User: The target is a PaaI family thioesterase from Bacillales.

Target sequence: MKTDTDYLDWLKDHFESSPYWKTLGISFHSLEKGDVCVKLVVTEKVKNINNTLHGGAIVSLLDVAISSTLRSLQPELVTTVSLTTNFINPAKLGKTVYATANVVSSKSRIQYVESEVLDEDGLIIANAVGVFSLIKKKD

Starting nanobody, numbered sequentially along its chain: DVQLVESGGGVVQPGGSLRLSCVASGYKSILYIMGWYRQAPGKEREKVAHIMSAGWTNYADSAKGRFTISRDESKNTVYLQMNSLRPEDTAAYYCRANDLVTGDVYWGQGTLVTVSS

Predicted structure:
């Protein structure tokens, strides 16, 4: 990529076109280098049996907020090593939820990260701490 | 319209301290990240610190151990306590905030910090 703007435009399309993001209905709310917000609407596809956002979808949103934040900072591929999640409040069917992430510390390839999910009113739905690894490109 | 008003800048000797404040008003939803950036003459604007709505903080390497970001209980005011100031900290300091629902980013007008003997 020739510029940060060109790379971020490519990154947006790359993630939003992926089957998993499409399946869950995840999209970028905003995307800047190091400052990423992803969103998801609680639809019938992602609800649990109690008509709130499925815990698996919450974890997915936390994970992609972290991975897309790391990818906005540098081009290396990333892989999840651990993600410890606290589920705090339910997100009801029809609500939009937003996820952001923060890089706490970086030691070589190892990234110590945190993430949170909020609803439209700023109510905390979940948070997480995690360890992600940057992966060398084969070429 | 969202307004971010910074205060607390000034001239201080090396080793001194300053406390910056940023008061936000007019926002439509929640300012889920608030933080401080700075720009020295001839340099690009760089992040100093931010605080997320959960209270989690992030610091640039240059700020770690010397600066502390905090946010008041009402969530409309963010502070930057700057200790052990160095001449390299001389810059215009800008408050930044992100509105959750609109996705908009807002900037204050800046407050000048000068560290010199």
């Amino acid at each position: 990529m020739k510029t940060d703007t060109d790379y971020l435009d490519w990154l947006k399309d790359h993630f939003e076109s992926s089957p998993y993001w499409k399946t869950l209905g995840i999209s970028f709310h905003s995307l800047e280098k190091g400052d990423v917000c992803v969103k998801l609407v609680v639809t019938e596809k992602v609800k649990n049996i109690n008509n709130t956002l499925h815990g698996g979808a919450i974890v997915s949103l936390l994970d992609v907020a972290i991975s897309s934040t790391l990818r906005s900072l540098q081009p290396e591929l990333v892989t999840t090593v651990s993600l410890t999640t606290n589920f705090i409040n339910p997100a009801k069917l029809g609500k939009t939820v937003y996820a952001t992430a923060n890089v706490v510390s970086s030691k070589s390839r190892i990234q110590y990260v945190e993430s949170e999910v909020l609803d439209e009113d700023g109510l905390i739905i979940a948070n997480a701490v995690g360890v992600f690894s940057l992966i060398k490109k084969k070429d | 319209d969202v307004q971010l008003v910074e205060s607390g800048g000034g001239v201080v000797q090396p080793g001194g301290s300053l406390r910056l404040s940023c008061v936000a008003s007019g926002y439509k939803s929640i300012l889920y990240i608030m933080g401080w950036y700075r720009q020295a003459p001839g340099k690009e604007r760089e992040k100093v610190a931010h605080i997320m709505s959960a209270g989690w903080t992030n610091y640039a390497d240059s700020a770690k151990g010397r600066f502390t970001i905090s946010r008041d209980e009402s969530k409309n005011t963010v502070y930057l306590q700057m200790n052990s100031l160095r001449p390299e900290d001389t810059a215009a300091y800008y408050c930044r905030a992100n509105d959750l629902v609109t996705g908009d980013v807002y900037w204050g007008q800046g407050t000048l910090v000068t560290v010199s003997s």

Model: All structures and effects on binding here are computational predictions, not measurements.

User: What do A54L, T57D and N58D do to the nanobody?

Model: The predicted effect is strongly negative. Originally, Thr57 and Asn58 in CDR2 hydrogen-bond to target Asn102, and Asn58 also to the target's Val103 backbone. Two adjacent carboxylates may suit this strand poorly, but the variant cannot be placed reliably. The starting sequence remains the working design.

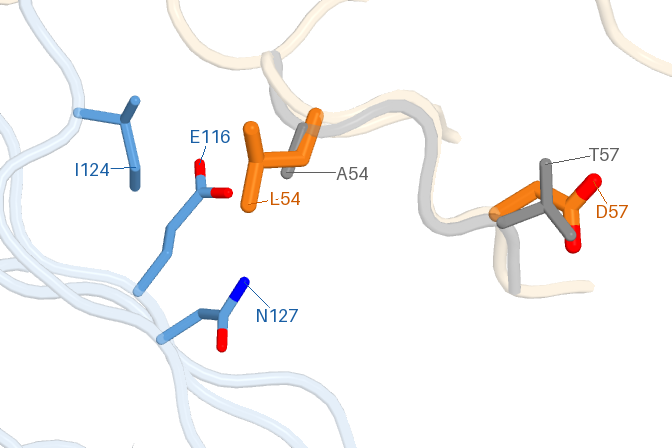
A54L and T57D near target Glu116, Ile124 and Asn127, with old side chains gray, new ones orange and target residues blue. These views use one predicted model apiece and draw its polar contacts as dashes; the discussion ignores those that don't recur across predictions.

User: What about Y32F, S53D and A54S?

Model: Predicted binding is greatly reduced, so they are dropped. Binder Tyr32 rests against target Cys37 and Thr100, and binder Ser53 hydrogen-bonds to target Glu116. Aspartate could repel that glutamate, though no dependable structure confirms it.

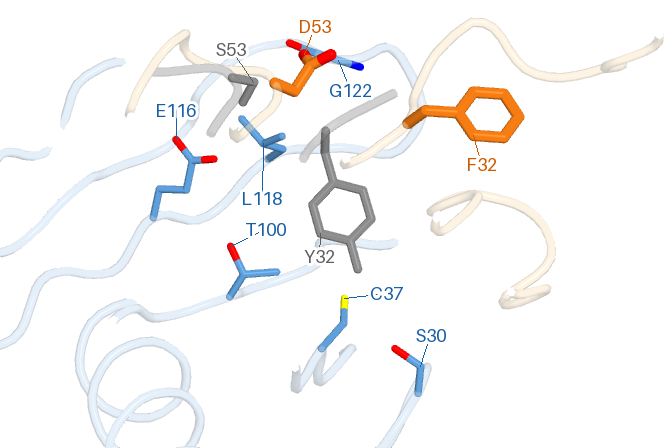
Y32F and S53D near target Cys37, Thr100 and Glu116.

User: And T102M alone?

Model: It is predicted to be harmful and is not kept. Thr102 in CDR3 only grazes target His29, which does not explain why methionine leaves the binder's placement uncertain.

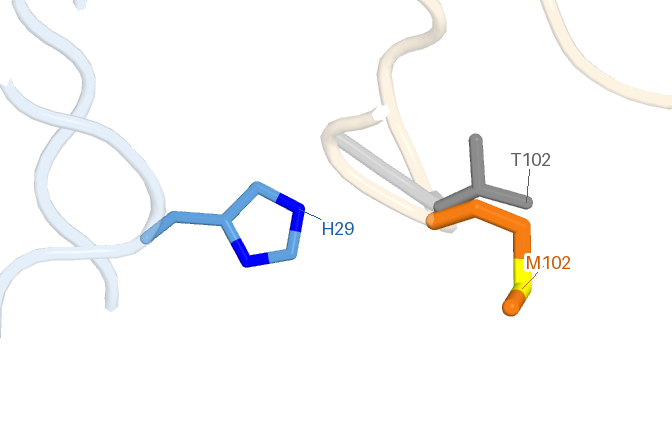
T102M beside target His29.

User: How does N58R fare?

Model: Predicted binding is improved, and this becomes the working design. Binder residue 58 trades its bonds to target Asn102 and Val103 for packing and a hydrogen bond at the target's Gly34 backbone, plausibly through arginine's longer reach. Target Asp35 also switches partners, from binder Arg96 to Lys47 and His50.

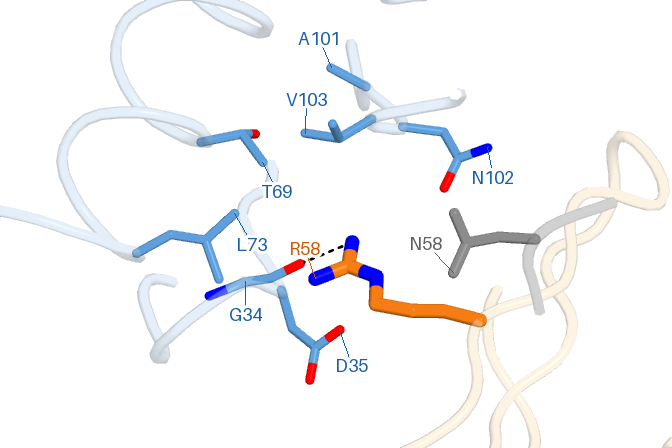
N58R among target Gly34, Asp35, Asn102 and Val103.

User: What happens with Y32R, L100Q and T102L?

Model: They are predicted to be very harmful and are discarded. Binder Tyr32 contacts target Ser30, Cys37 and Thr100, while binder Leu100 nestles against target Tyr98 and Leu118. More polar replacements may spoil that packing, although their arrangement is unresolved.

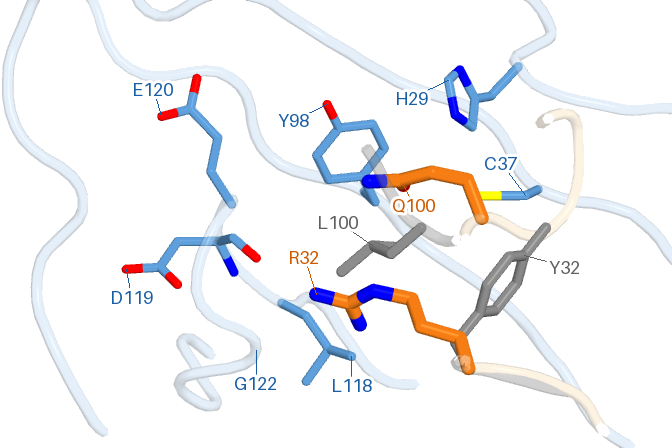
L100Q and Y32R overlaid on the earlier pose, near target Cys37, Tyr98 and Leu118.

User: And T57I, L100I and T102I?

Model: The predicted effect is strongly negative, so the working design stands. Both binder threonines hardly touch the target. Isoleucine branches nearer the backbone than leucine and may fit target Tyr98 and Leu118 badly, but no convincing complex emerges to check.

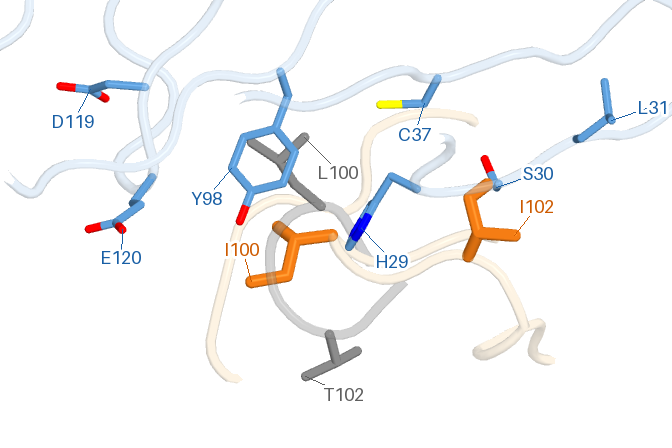
L100I and T102I overlaid on the earlier pose, near target His29 and Tyr98.

User: What does W56F do?

Model: Predicted binding is sharply reduced, so tryptophan stays. Here binder Trp56 lies across target Ala101, Asn102 and Glu114 through Glu116, hydrogen-bonding to Glu114. The variant has no reliable pose; this particular arrangement may need the larger ring or its NH donor.

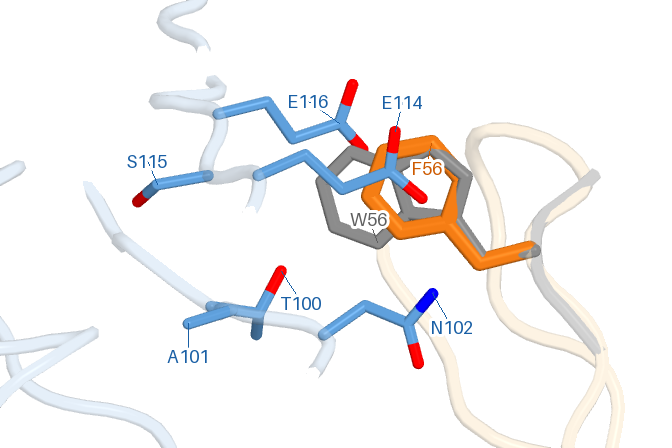
W56F overlaid on the earlier pose, near target Ala101, Asn102 and Glu114.

User: What about S53A, R58Y and L100F?

Model: This design is predicted to be very harmful to binding and is set aside. It removes side chains that bond to target Glu116 and Gly34, and adds bulk beside target Tyr98. With its placement uncertain, no single cause stands out.

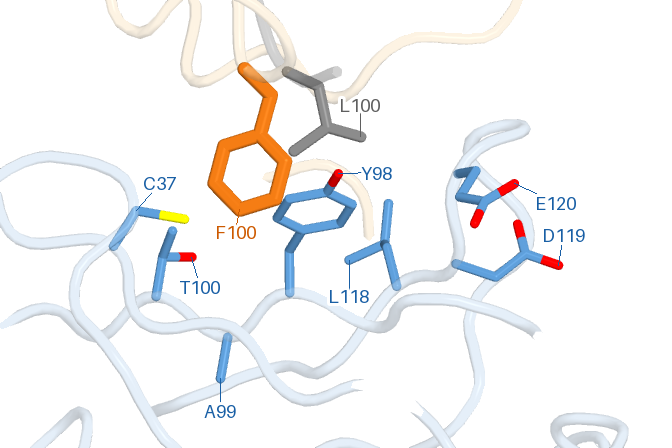
L100F near target Tyr98 and Leu118.

User: How about S53I, R58N and N98K?

Model: The predicted effect is positive, and all three enter the working design. Binder Ile53 exchanges serine's bond to target Glu116 for hydrophobic contact with target Leu118 and Ile124. Binder Asn58 leaves target Gly34 and regains Asn102 and Val103. Binder Lys98, where asparagine had no steady partner, hydrogen-bonds to target Ser30 and forms a salt bridge with Asp35, which binder Lys47 and His50 release. The credit cannot be divided.

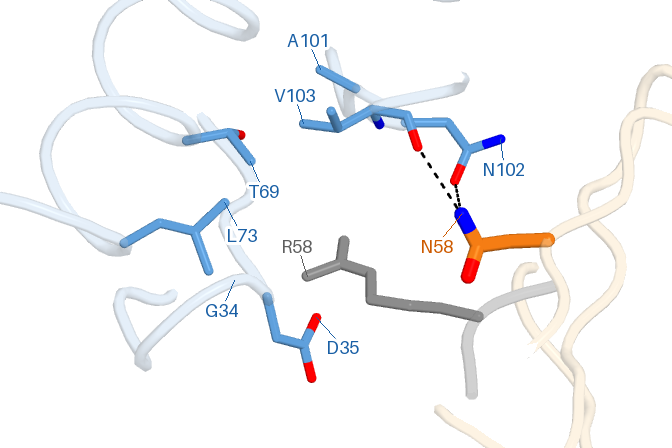
R58N among target Gly34, Asn102 and Val103.

User: And H50M, W56F and L100P?

Model: Predicted binding is greatly reduced, and none is kept. Methionine cannot reproduce binder His50's bond to target Asn102, and proline may disturb binder Leu100's backbone bond to target His29. The ring facing target Glu114 also shrinks. Without a trustworthy pose, the cause stays open.

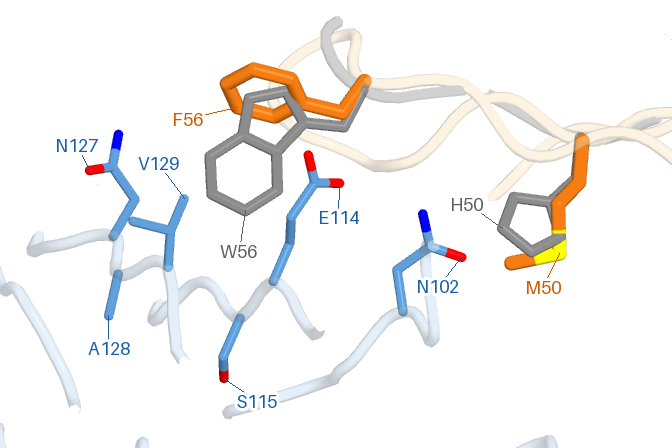
W56F and H50M overlaid on the earlier pose, near target Asn102, Glu114 and Asn127.

User: What do I53V, N58E and V101T do?

Model: Predicted binding is essentially unchanged, so the working design stays. Binder Val53 still covers target Leu118 and Ile124 and adds a backbone bond to Glu116. That may offset the hydrogen bonds lost between binder residue 58 and target Asn102 and Val103, and between binder residue 101 and target His29.

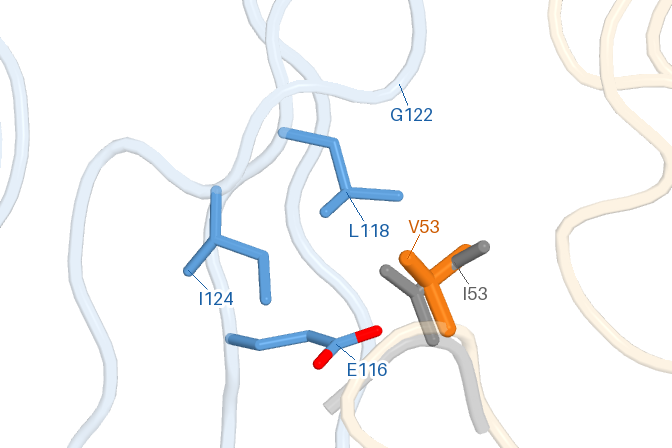
I53V near target Glu116, Leu118 and Ile124.

User: What about I30V with W56F?

Model: The pair is predicted to be helpful and is carried forward. Binder Val30 keeps isoleucine's contacts with target Asp121 and Gly122. Binder Phe56 retains target Glu114 and Asn127 but loses Ser115 and Val129, while binder Ala54 settles against target Glu116. Unlike when W56F came alone, the outgoing tryptophan has no hydrogen bond to lose, which may make it replaceable. Val30 could also contribute.

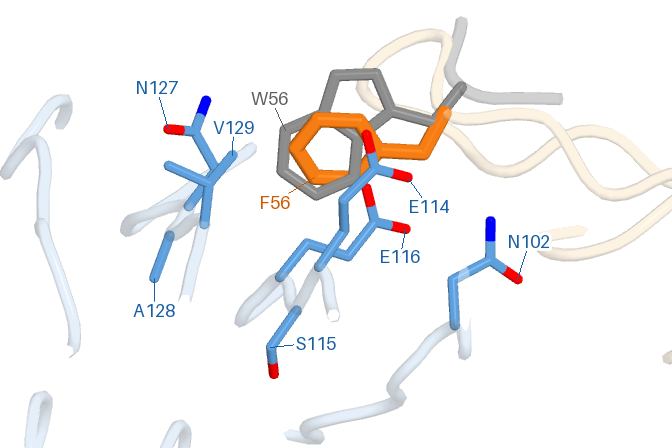
W56F near target Glu114, Ser115, Asn127 and Val129.

User: How do I53R, F56W and T102S fare?

Model: The predicted effect is negative, so they are dropped. Binder Arg53 keeps target Leu118 but loses Ile124, suggesting that charge suits this hydrophobic patch less well. Binder Trp56 regains target Val129, binder Ala54 loses its packing against target Glu116, and binder Ser102 stays peripheral.

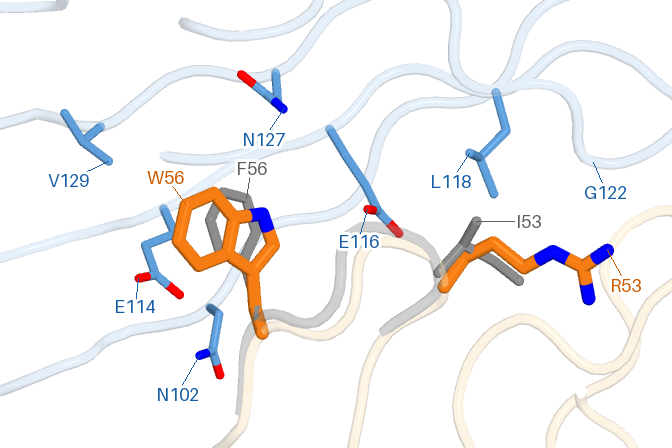
F56W and I53R near target Glu114, Leu118 and Val129.

User: And D99E, T102S and D104N?

Model: Predicted binding is improved, giving a new working design. Binder residues 99 and 104 have no steady target partner before or after, and 102 still just brushes target His29. Binder Lys98 gains packing against target Asp35 and binder Val30 loses target Asp121, but the contacts do not clearly explain the gain.

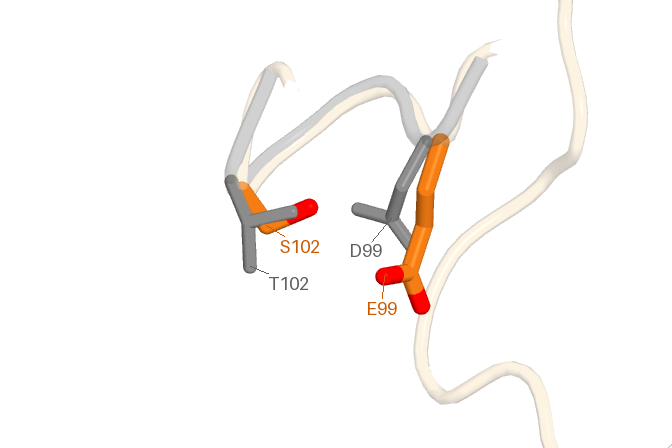
T102S and D99E, with no target residue close enough to draw.

User: What happens with A54N, K98R and V101M?

Model: They are predicted to be very harmful and are not adopted. Each adds contacts: binder Asn54 with target Glu116, Arg98 with target Glu32, and Met101 with target Tyr98. However, binder Ile53 loses target Ile124 and its backbone bond to Glu116, and binder Met52 also leaves that glutamate. The disturbed CDR2 fit may outweigh the additions.

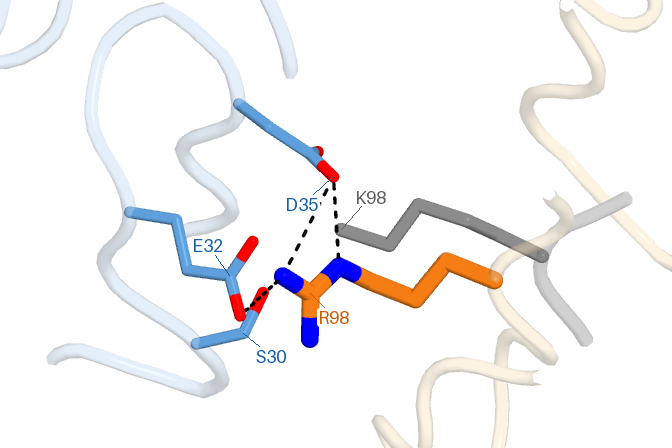
K98R near target Ser30, Glu32 and Asp35.

User: What about Y32N, F56K and L100H?

Model: The predicted effect is strongly negative, leaving the working design as it is. Side chains resting on target Thr100, Glu114, Asn127, Tyr98 and Leu118 all become more polar. Lost packing is plausible, though the complex cannot be modelled confidently.

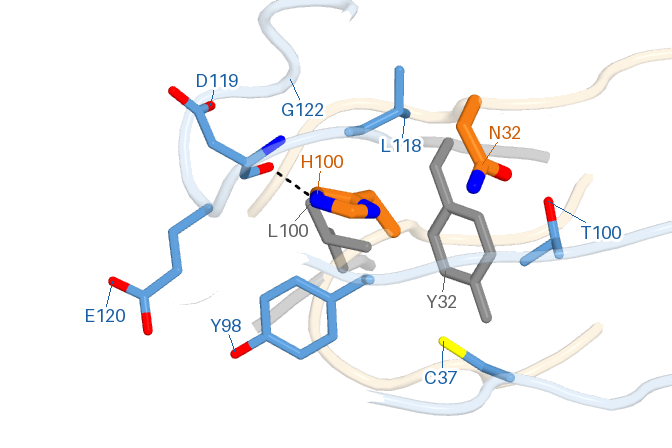
L100H and Y32N near target Tyr98, Thr100 and Leu118.

User: And Y32L with F56L?

Model: Predicted binding is greatly reduced, so both rings stay. Binder Leu32 still touches target Thr100, but binder Leu56 holds only target Glu114, losing Asn127. Binder Ile53 again loses target Ile124 and its bond to Glu116. Hydrophobicity alone seems unable to replace a flat ring at one or both positions.

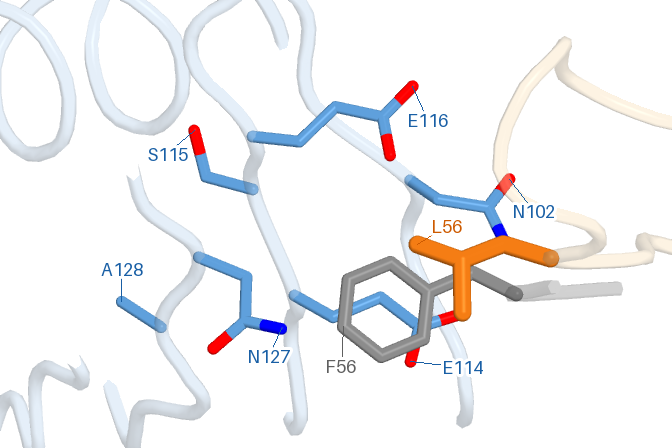
F56L near target Glu114, Glu116 and Asn127.

User: Which design is best overall, and what does this target want?

Model: The best carries I30V, S53I, W56F, N98K, D99E, T102S and D104N, with a confidently modelled interface and predicted binding far better than at the start.

Final sequence: DVQLVESGGGVVQPGGSLRLSCVASGYKSVLYIMGWYRQAPGKEREKVAHIMIAGFTNYADSAKGRFTISRDESKNTVYLQMNSLRPEDTAAYYCRAKELVSGNVYWGQGTLVTVSS

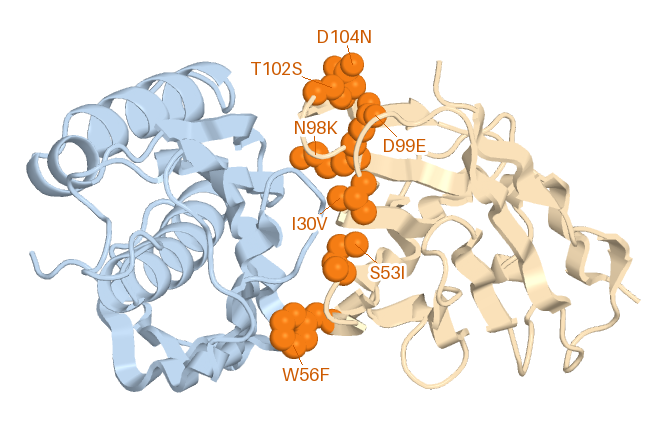
The final complex, with the target pale blue, the binder pale orange and side chains that differ from the start as orange spheres.

The predictions favor a CDR2 lying closely along the target's strands. Binder residues 53 and 54 make backbone bonds to target Glu116, while binder His50, Met52, Thr57 and Asn58 gather around target Asn102. Binder position 53 appears to prefer isoleucine or valine against target Leu118 and Ile124. Position 56 favors an aromatic ring against target Glu114 and Asn127, with the choice of ring depending on the surrounding design. Position 58 accepts several polar side chains.

Elsewhere on the binder, the predictions favor Tyr32 against target Thr100, Lys98 pairing with target Asp35, and Leu100 against target Tyr98 and Leu118, with CDR3 backbone bonds to target His29. They disfavor methionine at binder position 102. On the weaker evidence of combined substitutions, they also disfavor charge at 53, replacing Tyr32 or Leu100, a nonaromatic residue at 56, and extra contacts gained at the expense of the CDR2 fit.